# Designing a minibinder against a Knr4/Smi1-like protein

A phenylalanine on one of the target's helices sits at the middle of this binding site, with a methionine, a second phenylalanine and several charged side chains close by. The target is a Knr4/Smi1-like domain-containing protein from Adhaeribacter, and the binder is a 63-residue minibinder with two helices joined by a loop.

Target sequence: MVCLLLEMNKIIDEIIALQKQYPQLIKTFPLVNSRMVKFVEEFLSIKLDEQLLEIYNYSNGLSFLQYALVGINNKQMGSLLDLNQAVPDEMYTHDGNRYLTFMSDGGGYYSYLDNPQEINHPVYIYNDESFKHKLIAPSIKEFFEYFLKRIPYVLENHLKNGEYLSIDDEEIIPSDL

Starting binder: MIEKMLESIIKQADWLAELTPKGFKLMDELGLTKEEVEFFIEVIIRRAKKLEKNVEKYFKSKQ

Predicted starting complex, target first:
């Protein structure tokens, strides 16, 4: 049993458990065929992160209340083609490697730095007003571990109060420094 | 800020003009279905609407 595959299986199991607990707030979508994945990779001139692909093997996009993992070609959640330039944009690169955006919450964007020499791609949060990327996790796996740990608080608050809290609000994200 | 807005508009227009035909040619080469092609058309439409919105924002900022 490969350690990496086991750890992504745990993330998928947690998503399944959360969907059973919050069925009206978490949406999954039918899978796409490999031709669409190949199309998106070739059109954007990228190789998708392998940990992210494991999530797409479970669902073609995911919704956690306001948080949207866009799909490969999902009509409801949008797609990687909606969030990313087909040609590298100097504003959205670091040392010649592009940021590939995969998730949004309406005000913030979550991207990874697509360095083909690395197995693990760091994840950044990005605000389109400041044009700054802030490192938040060393990999897709660790980003989802962080996200899934905090999202139940957001979902429960919404059910009780009708609010749309952010996972990066001070109440959700520790302000240790 | 205004310089970045104009640069963004130009790049979005370039995307629509240059990459859309390449996308359709790639779709044909890969044998995508009608529904999959319609998805790409929907992306084009959403990108065009974003371009329109950014052009409006740009001219408002110039007054």
């Amino acid at each position: 049993m490969v350690c990496l595959l086991l750890e992504m299986n745990k993330i998928i199991d947690e998503i399944i458990a959360l969907q059973k607990q919050y069925p009206q707030l978490i949406k999954t979508f039918p899978l796409v065929n490999s031709r669409m994945v190949k199309f998106v990779e070739e059109f954007l001139s990228i190789k998708l992160d392998e940990q992210l692909l494991e999530i797409y093997n479970y669902s073609n996009g995911l919704s956690f209340l306001q948080y949207a993992l866009v799909g490969i070609n999902n009509k409801q959640m949008g797609s990687l083609l909606d969030l990313n330039q087909a040609v590298p944009d100097e504003m959205y690169t670091h040392d010649g490697n592009r940021y590939l955006t995969f998730m949004s919450d309406g005000g913030g964007y979550y991207s990874y730095l697509d360095n083909p020499q690395e197995i693990n791609h760091p994840v950044y949060i990005y605000n389109d007003e400041s044009f700054k990327h802030k490192l938040i996790a060393p990999s897709i796996k660790e980003f989802f571990e962080y996200f899934l740990k905090r999202i139940p608080y957001v979902l429960e608050n919404h059910l009780k109060n009708g609010e749309y809290l952010s996972i990066d609000d001070e109440e959700i994200i520790p302000s240790d420094l | 800020m205004i310089e970045k807005m104009l640069e963004s508009i130009i790049k979005q227009a370039d995307w629509l003009a240059e990459l859309t035909p390449k996308g359709f040619k790639l779709m044909d080469e890969l044998g995508l279905t009608k529904e999959e092609v319609e998805f790409f058309i929907e992306v084009i439409i959403r990108r065009a609407k974003k371009l329109e919105k950014n052009v409006e924002k740009y001219f408002k900022s110039k007054q």

Every structure here is predicted, and every binding outcome is inferred from those predictions, with nothing measured. Each step makes one or more swaps in the best design so far and is compared with it. Swaps always refer to binder residues. Both chains have a Phe39 and a Glu42, so watch whose is meant.

## Around the target's Phe39 and Phe43

We begin with Leu26 to Phe and Arg47 to Ala, which presumably make the binder inferior to the starting design at binding the target. Leu26, in the first helix, lies against the target's Phe39, Glu42 and Phe43. Arg47, in the second, hydrogen-bonds to the backbone of the target's Leu81 and Asn84. The variant has no reliable docked structure. A ring may crowd the leucine's spot, and alanine cannot make those bonds, but we cannot separate the effects.

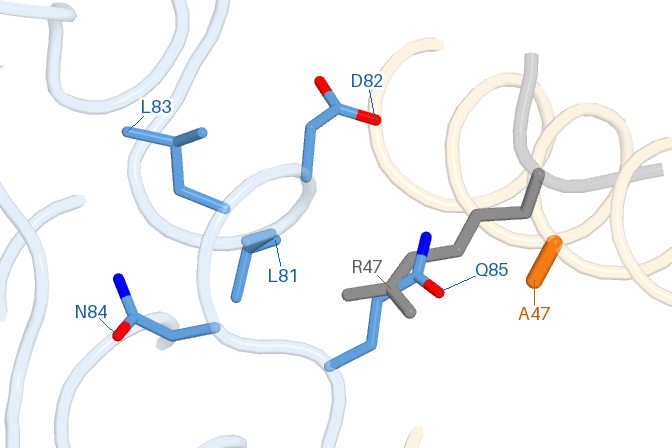
Arg47 to Ala near the target's Leu81, Asn84 and Gln85, with the old side chain gray, the new one orange and target residues blue. Dashes in these pictures mark polar contacts in a single prediction; the description keeps to bonds found in a majority of the models.

The next step takes Leu26 to Trp and Glu36 to Val. Next to the starting design, this variant is predicted to bind far worse. Glu36, early in the second helix, hydrogen-bonds to the target's Asn33, forms a salt bridge with its Arg35 and touches its Met36. Valine can make neither polar interaction, and tryptophan asks for much more room than leucine. No convincing complex emerges.

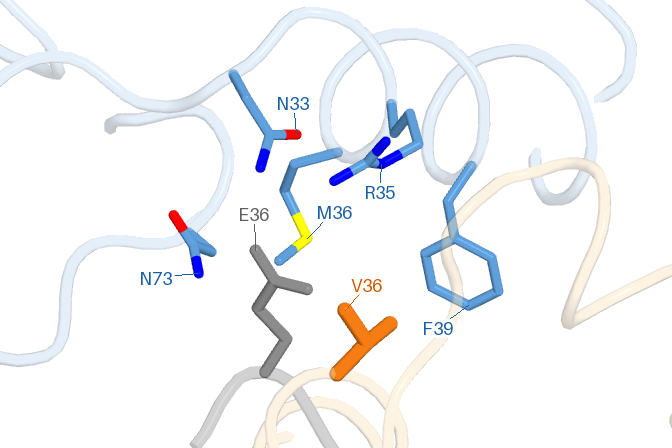
Glu36 to Val near the target's Asn33, Arg35 and Met36.

With Trp15 to Val, Leu19 to Tyr and Met27 to Leu, predicted affinity falls sharply. All three lie in the first helix, where Trp15 and Leu19 cover the target's Phe43 and Ala86, and Met27 meets its Phe39. Shrinking one side chain while enlarging its neighbor may spoil the fit, though the variant's placement is too uncertain to tell.

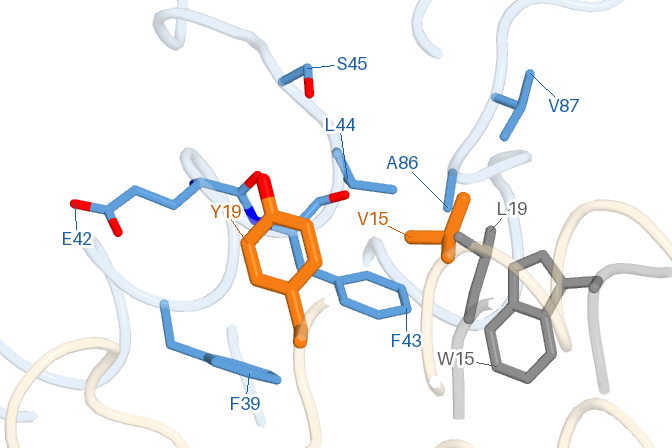
Trp15 to Val and Leu19 to Tyr, laid onto the earlier design's pose, near the target's Phe43 and Ala86.

Leu32 to Glu, Glu36 to Arg and Phe40 to Ala together presumably leave a far inferior binder. The loop residue Leu32 rests on the target's Arg35, Met36 and Phe39, while Phe40, in the second helix, meets its Phe39, Phe43 and Leu81. The variant finds no dependable position on the target. It gives up hydrophobic side chains and puts a positive charge where the target's Arg35 had an acidic partner, and any of this could be costly.

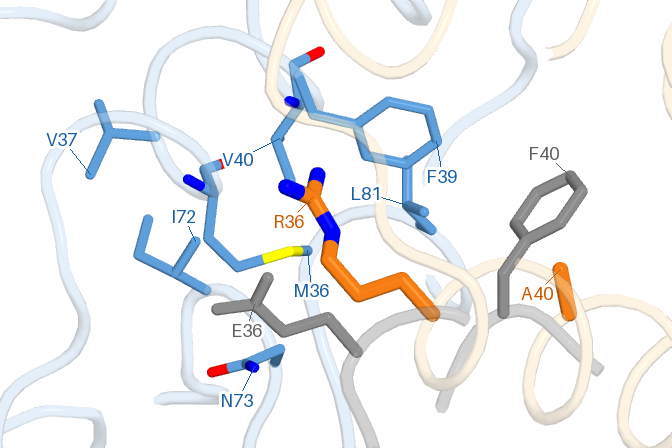
Glu36 to Arg and Phe40 to Ala, laid onto the earlier design's pose, near the target's Met36, Phe39 and Leu81.

Now comes Leu26 to Ala alone, a variant expected to bind worse than the starting design. No trustworthy complex is predicted, but a single swap lets us assign the loss. Alanine's methyl group probably cannot span the target's Phe39, Glu42 and Phe43 as leucine does, leaving nonpolar surface uncovered.

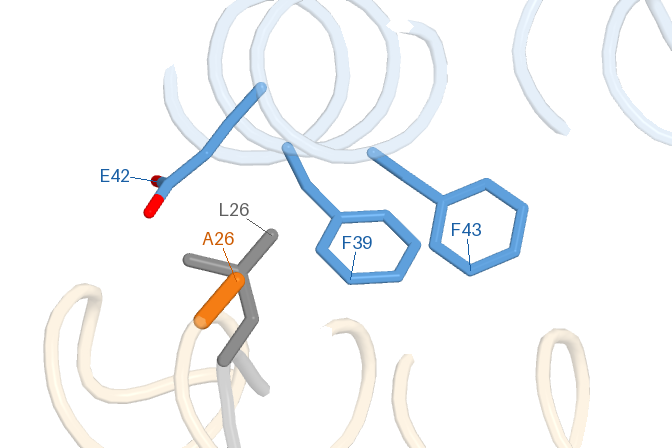
Leu26 to Ala beside the target's Phe39, Glu42 and Phe43.

For Leu19 to Phe with Leu26 to Tyr, computed affinity drops steeply. Both leucines touch the target's Phe43, and the variant has no credible docking. Aromatic rings can pair well, but they are wide and rigid. Taken with the alanine result, this suggests that position 26 suits a medium-sized side chain, although rings there have only been tried alongside other swaps.

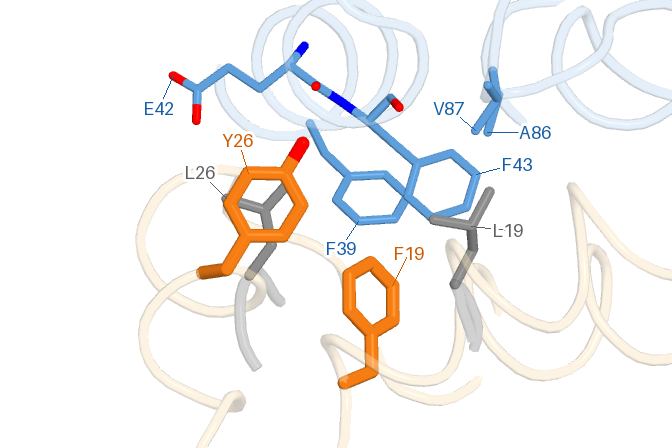
Leu19 to Phe and Leu26 to Tyr, laid onto the earlier design's pose, near the target's Phe39, Glu42 and Phe43.

## The helix faces and the connecting loop

Lys4 to His with Val43 to Ile presumably leaves binding on par with the starting design, which we keep. Near the start of the first helix, Lys4 touches the target's Phe131, whereas histidine makes no lasting contact. In the second helix, Ile43 sits on the target's Leu81 just as valine does. The Lys4 contact looks dispensable, and position 43 seems to have room for another carbon.

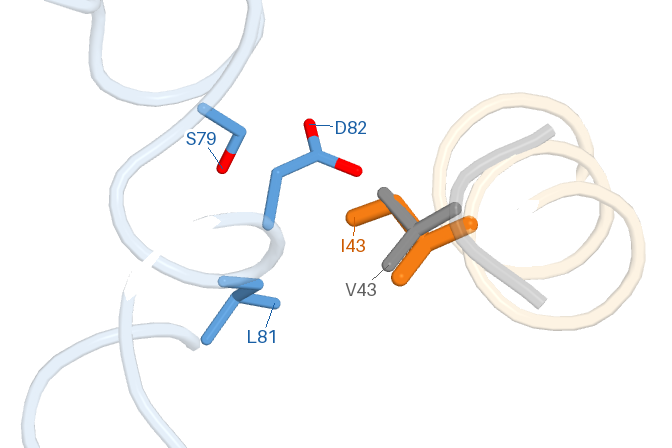
Val43 to Ile near the target's Ser79, Leu81 and Asp82.

The variant with Lys4 to Arg and Phe40 to Lys is predicted to bind far worse. It cannot be placed with confidence. Arginine keeps the charge at an apparently tolerant position, so suspicion falls on Lys40. It would bring a charge among the target's Phe39, Phe43 and Leu81, where shedding water is expensive and the phenylalanine had a good chemical match.

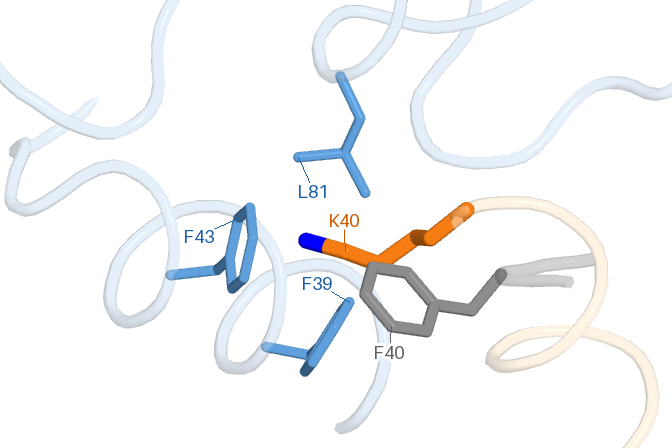
Phe40 to Lys, laid onto the earlier design's pose, near the target's Phe39, Phe43 and Leu81.

With Leu32 to Lys alone, expected affinity falls. The contacts of this loop position with the target's Arg35, Met36 and Phe39 give way to an uncertain complex. The likely cause is the loss of leucine's branched hydrophobic surface, which would also apply to the earlier glutamate. Repulsion from the target's Arg35 may add to the cost.

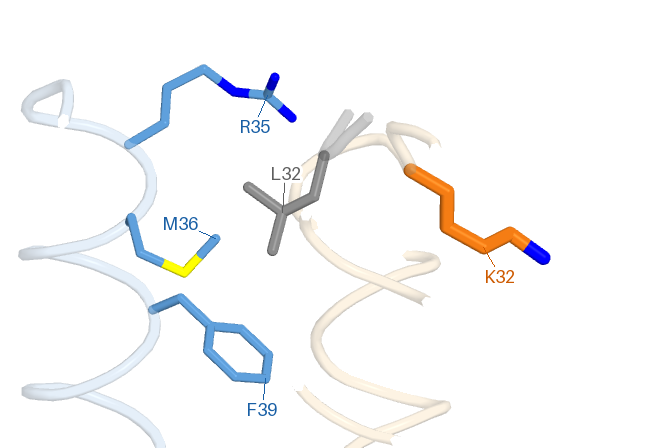
Leu32 to Lys beside the target's Arg35, Met36 and Phe39.

Glu36 to Lys, Phe39 to Gln and Phe40 to Ala presumably make a much inferior binder. The binder's Phe39, in the second helix, nestles against the target's Met36, Asn73, Ser79 and Leu81. This step removes that ring and its neighbor and reverses the charge facing the target's Arg35. No clear binding mode remains, and no one swap can take the blame.

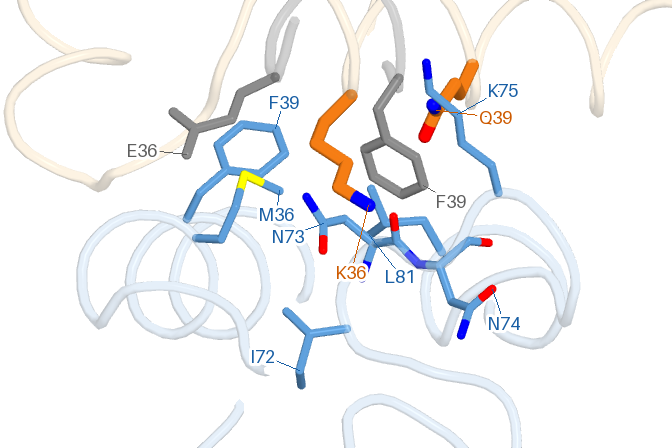
Glu36 to Lys and Phe39 to Gln, laid onto the earlier design's pose, near the target's Met36, Asn73 and Leu81.

## The rim and center of the hydrophobic patch

Next to the starting design, the variant with Leu30 to Tyr and Lys57 to Ala is predicted to bind better, and it becomes the best design so far. Leu30, late in the first helix, touches the target's Lys38 and Phe39. Tyrosine keeps these contacts and also reaches the target's Glu42 with a hydrogen bond. Position 57, in the second helix, stays clear of the target. Meanwhile, the binder's Glu36 loses its bond to the target's Asn33, and the binder's Glu29 comes near the like-charged target Glu42. The new bond may help, but it is not tested alone.

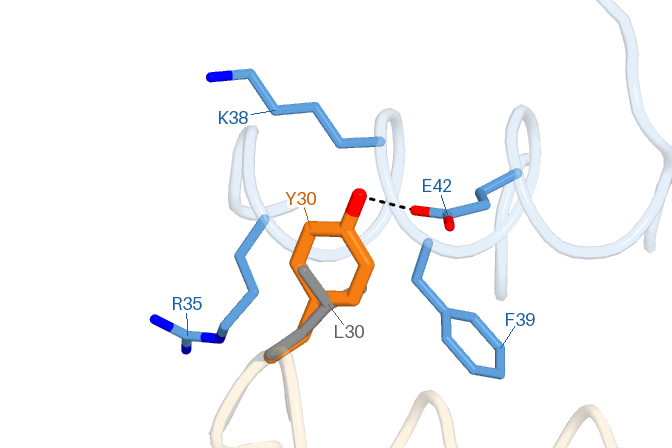
Leu30 to Tyr near the target's Lys38, Phe39 and Glu42.

With Trp15 to Tyr and Tyr30 to Leu, predicted affinity rises again, and we carry both forward along with Ala57. Trp15, by now lying on the target's Phe43 and Gln85, gives way to a tyrosine that meets its Ala86, Val87 and Pro88 and hydrogen-bonds to its Arg98. The binder's Glu36 gains packing against the target's Arg35, and its Lys11 stops packing on the target's Asp89. Restoring Leu30 gives up the bond to the target's Glu42, so that bond is evidently optional. Tyrosine's fit against the target's loop is a plausible source of the gain.

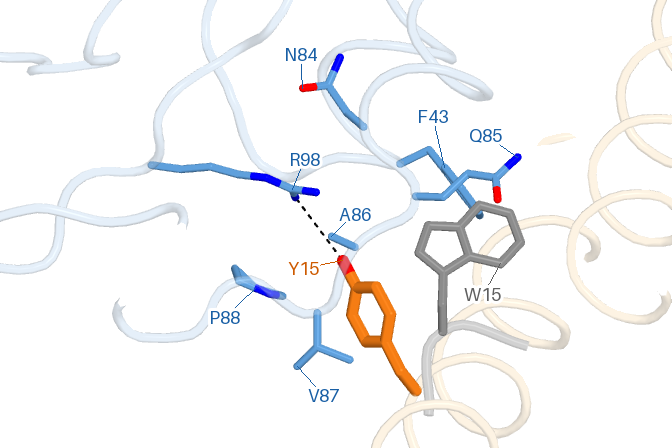
Trp15 to Tyr near the target's Phe43, Ala86, Val87, Pro88 and Arg98.

Leu26 to Glu, Thr33 to Ser and Phe40 to Leu presumably make the binder far inferior to the best design so far. Thr33, in the loop, only grazes the target's Arg35, whereas Leu26 and Phe40 both press on its Phe39 and Phe43. Although the variant has no reliable placement, an acid beside those rings and the target's Glu42 looks unfavorable. The smaller Leu40 may also leave a gap.

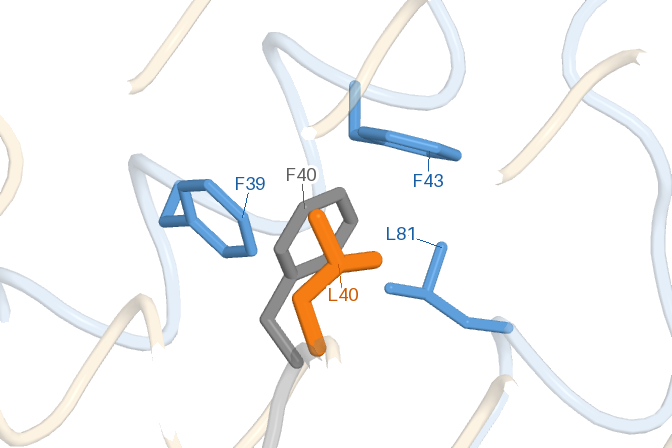
Phe40 to Leu near the target's Phe39, Phe43 and Leu81.

The single swap Arg47 to Met gives a variant expected to bind better, and we keep it. Arginine hydrogen-bonds to the backbone of the target's Leu81 and Asn84 and leans on its Gln85. Methionine retains only the Gln85 packing, so the contacts alone do not explain the gain. Perhaps those bonds fail to repay the cost of taking a charged group out of water.

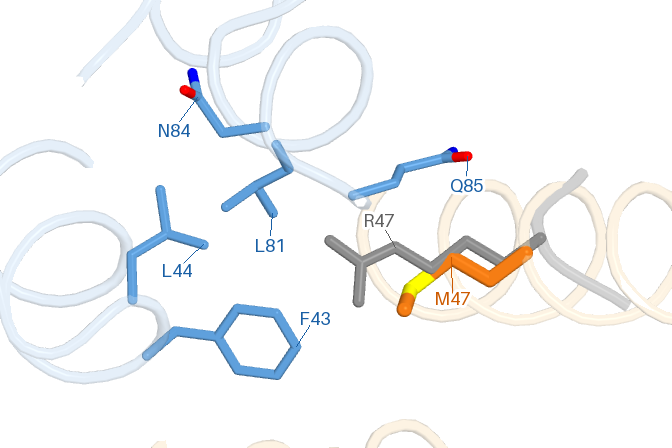
Arg47 to Met near the target's Leu81, Asn84 and Gln85.

For Gly23 to Val with Ile44 to Asp, computed affinity falls a long way. Gly23, in the first helix, just brushes the target's Phe39 and Phe43, and Ile44, in the second, brushes its Phe43. No believable complex is found. Light contact need not mean spare room: valine may collide with the rings, while aspartate puts a charge in nonpolar surroundings and could unsettle the binder's own fold.

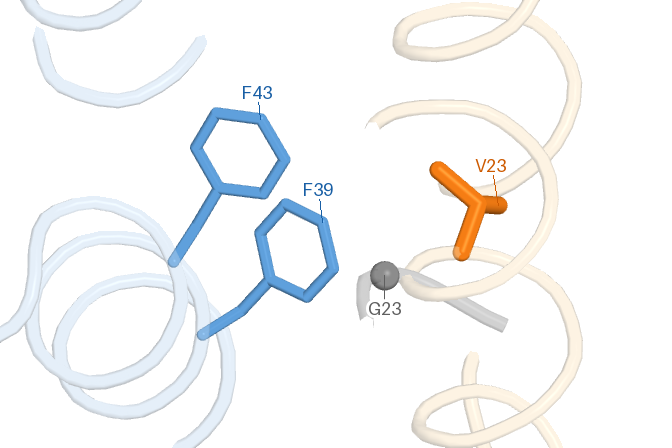
Gly23 to Val beside the target's Phe39 and Phe43.

Leu19 to Met, Lys25 to Arg and Met27 to Ala, all in the first helix, presumably make a superior binder, and all three go forward. Met19 rests on the target's Phe43 as leucine does. Position 25 has no persistent target contact, and position 27 only skims the target's Phe39, before and after. The binder's Tyr15 loses its contact with the target's Ala86 and its bond to Arg98, and Leu32 leaves the target's Arg35. Flexible methionine may fit more comfortably, but these contacts offer no clear explanation.

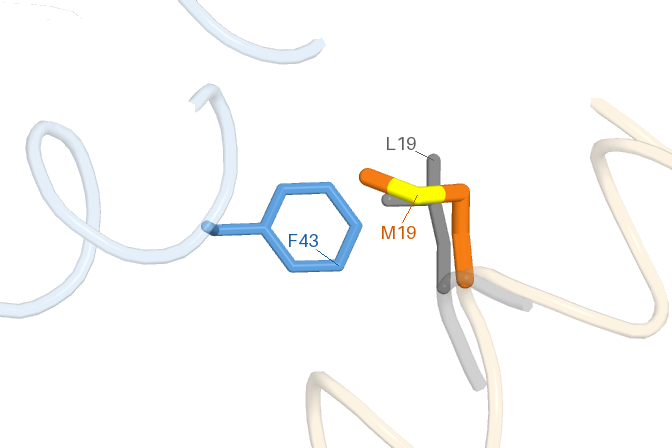
Leu19 to Met beside the target's Phe43.

## The polar borders of the site

Next to the best design so far, the variant with Lys22 to Asn and Met47 to His is predicted to bind worse. From the first helix, Lys22 lies across the target's Phe43 and hydrogen-bonds to its Ser45 and to the backbone of its Glu42 and Phe43. The shorter asparagine holds none of these contacts. His47 gives up the target's Gln85 and only grazes its Leu81 and Asp82. Either loss could outweigh the relief of the binder's Glu29 moving away from the target's Glu42.

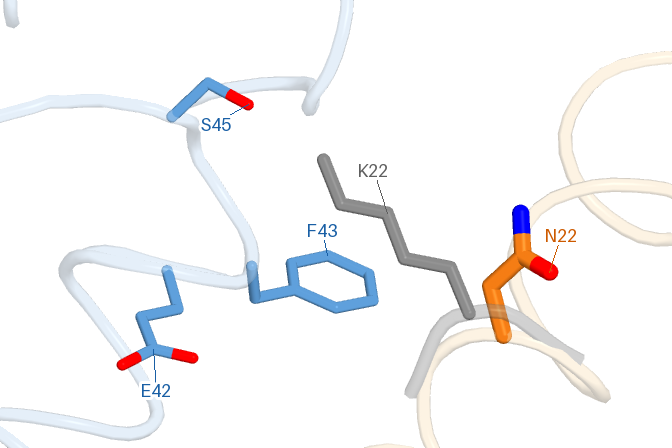
Lys22 to Asn near the target's Glu42, Phe43 and Ser45.

With Leu32 to Gly, Glu42 to Asp and Val43 to Ile, expected affinity falls. Glycine loses the packing on the target's Met36 and Phe39 and just brushes its Arg35. The binder's Glu42, in the second helix, forms a salt bridge with the target's Lys75, which the shorter aspartate scarcely reaches. Ile43 still touches the target's Leu81 and seemed harmless earlier, so the other two swaps are likelier causes.

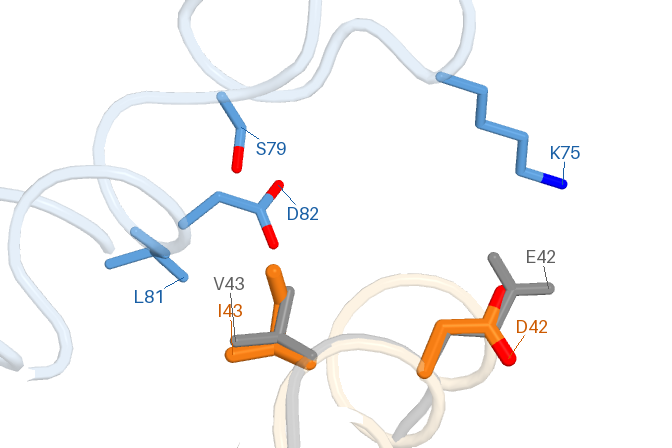
Glu42 to Asp and Val43 to Ile near the target's Lys75 and Leu81.

Lys22 to Met with Leu30 to Glu presumably makes the binder inferior to the best design so far. Met22 keeps the packing on the target's Phe43 but loses lysine's hydrogen bonds. Glu30 gains a salt bridge to the target's Lys38, yet leaves its Phe39 and approaches its negative Glu42, from which the binder's Glu29 withdraws. The new salt bridge apparently does not cover these costs.

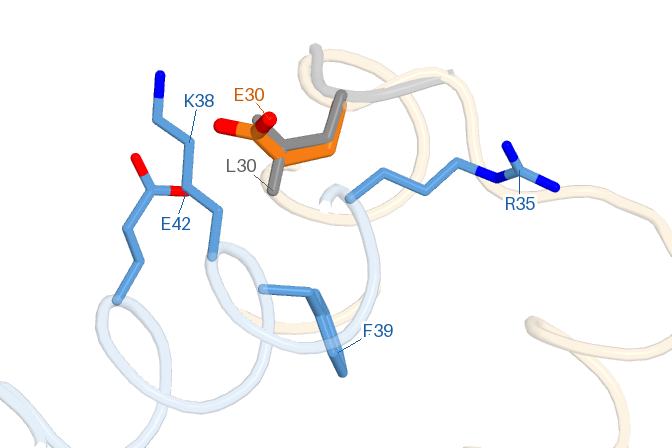
Leu30 to Glu near the target's Lys38, Phe39 and Glu42.

## The whole interface

The best design overall carries Trp15 to Tyr, Leu19 to Met, Lys25 to Arg, Met27 to Ala, Arg47 to Met and Lys57 to Ala. It is predicted to bind far better than the starting design, with a confidently modelled interface.

Final binder: MIEKMLESIIKQADYLAEMTPKGFRLADELGLTKEEVEFFIEVIIRMAKKLEKNVEAYFKSKQ

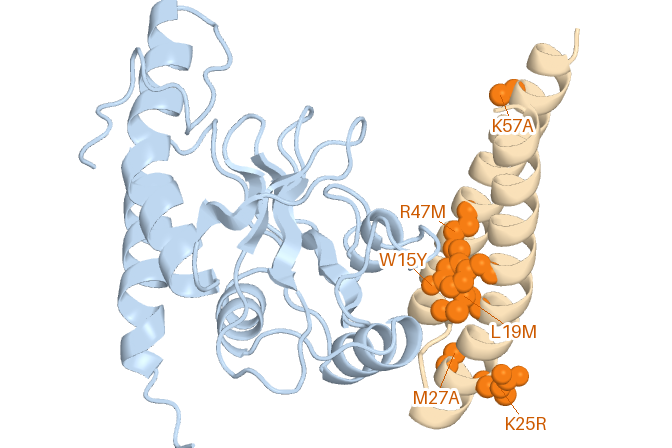
The final complex, with the target pale blue, the binder pale orange and side chains that differ from the start as orange spheres.

The predictions favor a close-fitting hydrophobic cover over the target's Met36, Phe39, Phe43 and Leu81. On the binder, that means leucine at 26 and 32, each supported by a single swap, together with Met19, Leu30, Phe39, Phe40 and valine or isoleucine at 43. Toward the edge, they favor Tyr15 against the target's Val87 and Pro88, and methionine over arginine at 47, against its Gln85.

Around this center, the favored design keeps long polar side chains. The binder's Lys22 bonds to the target's backbone and Ser45, while its Glu36, Glu42 and Arg46 pair with the target's Arg35, Lys75 and Asp82, respectively. None of these is tested alone.

The predictions argue against trimming Leu26 or putting lysine at 32. More tentatively, since the swaps came in groups, they disfavor rings at 19 and 26, bulk at 23, charges at 26, 30, 40 and 44, and losing the acid at 36 or the lysine at 22.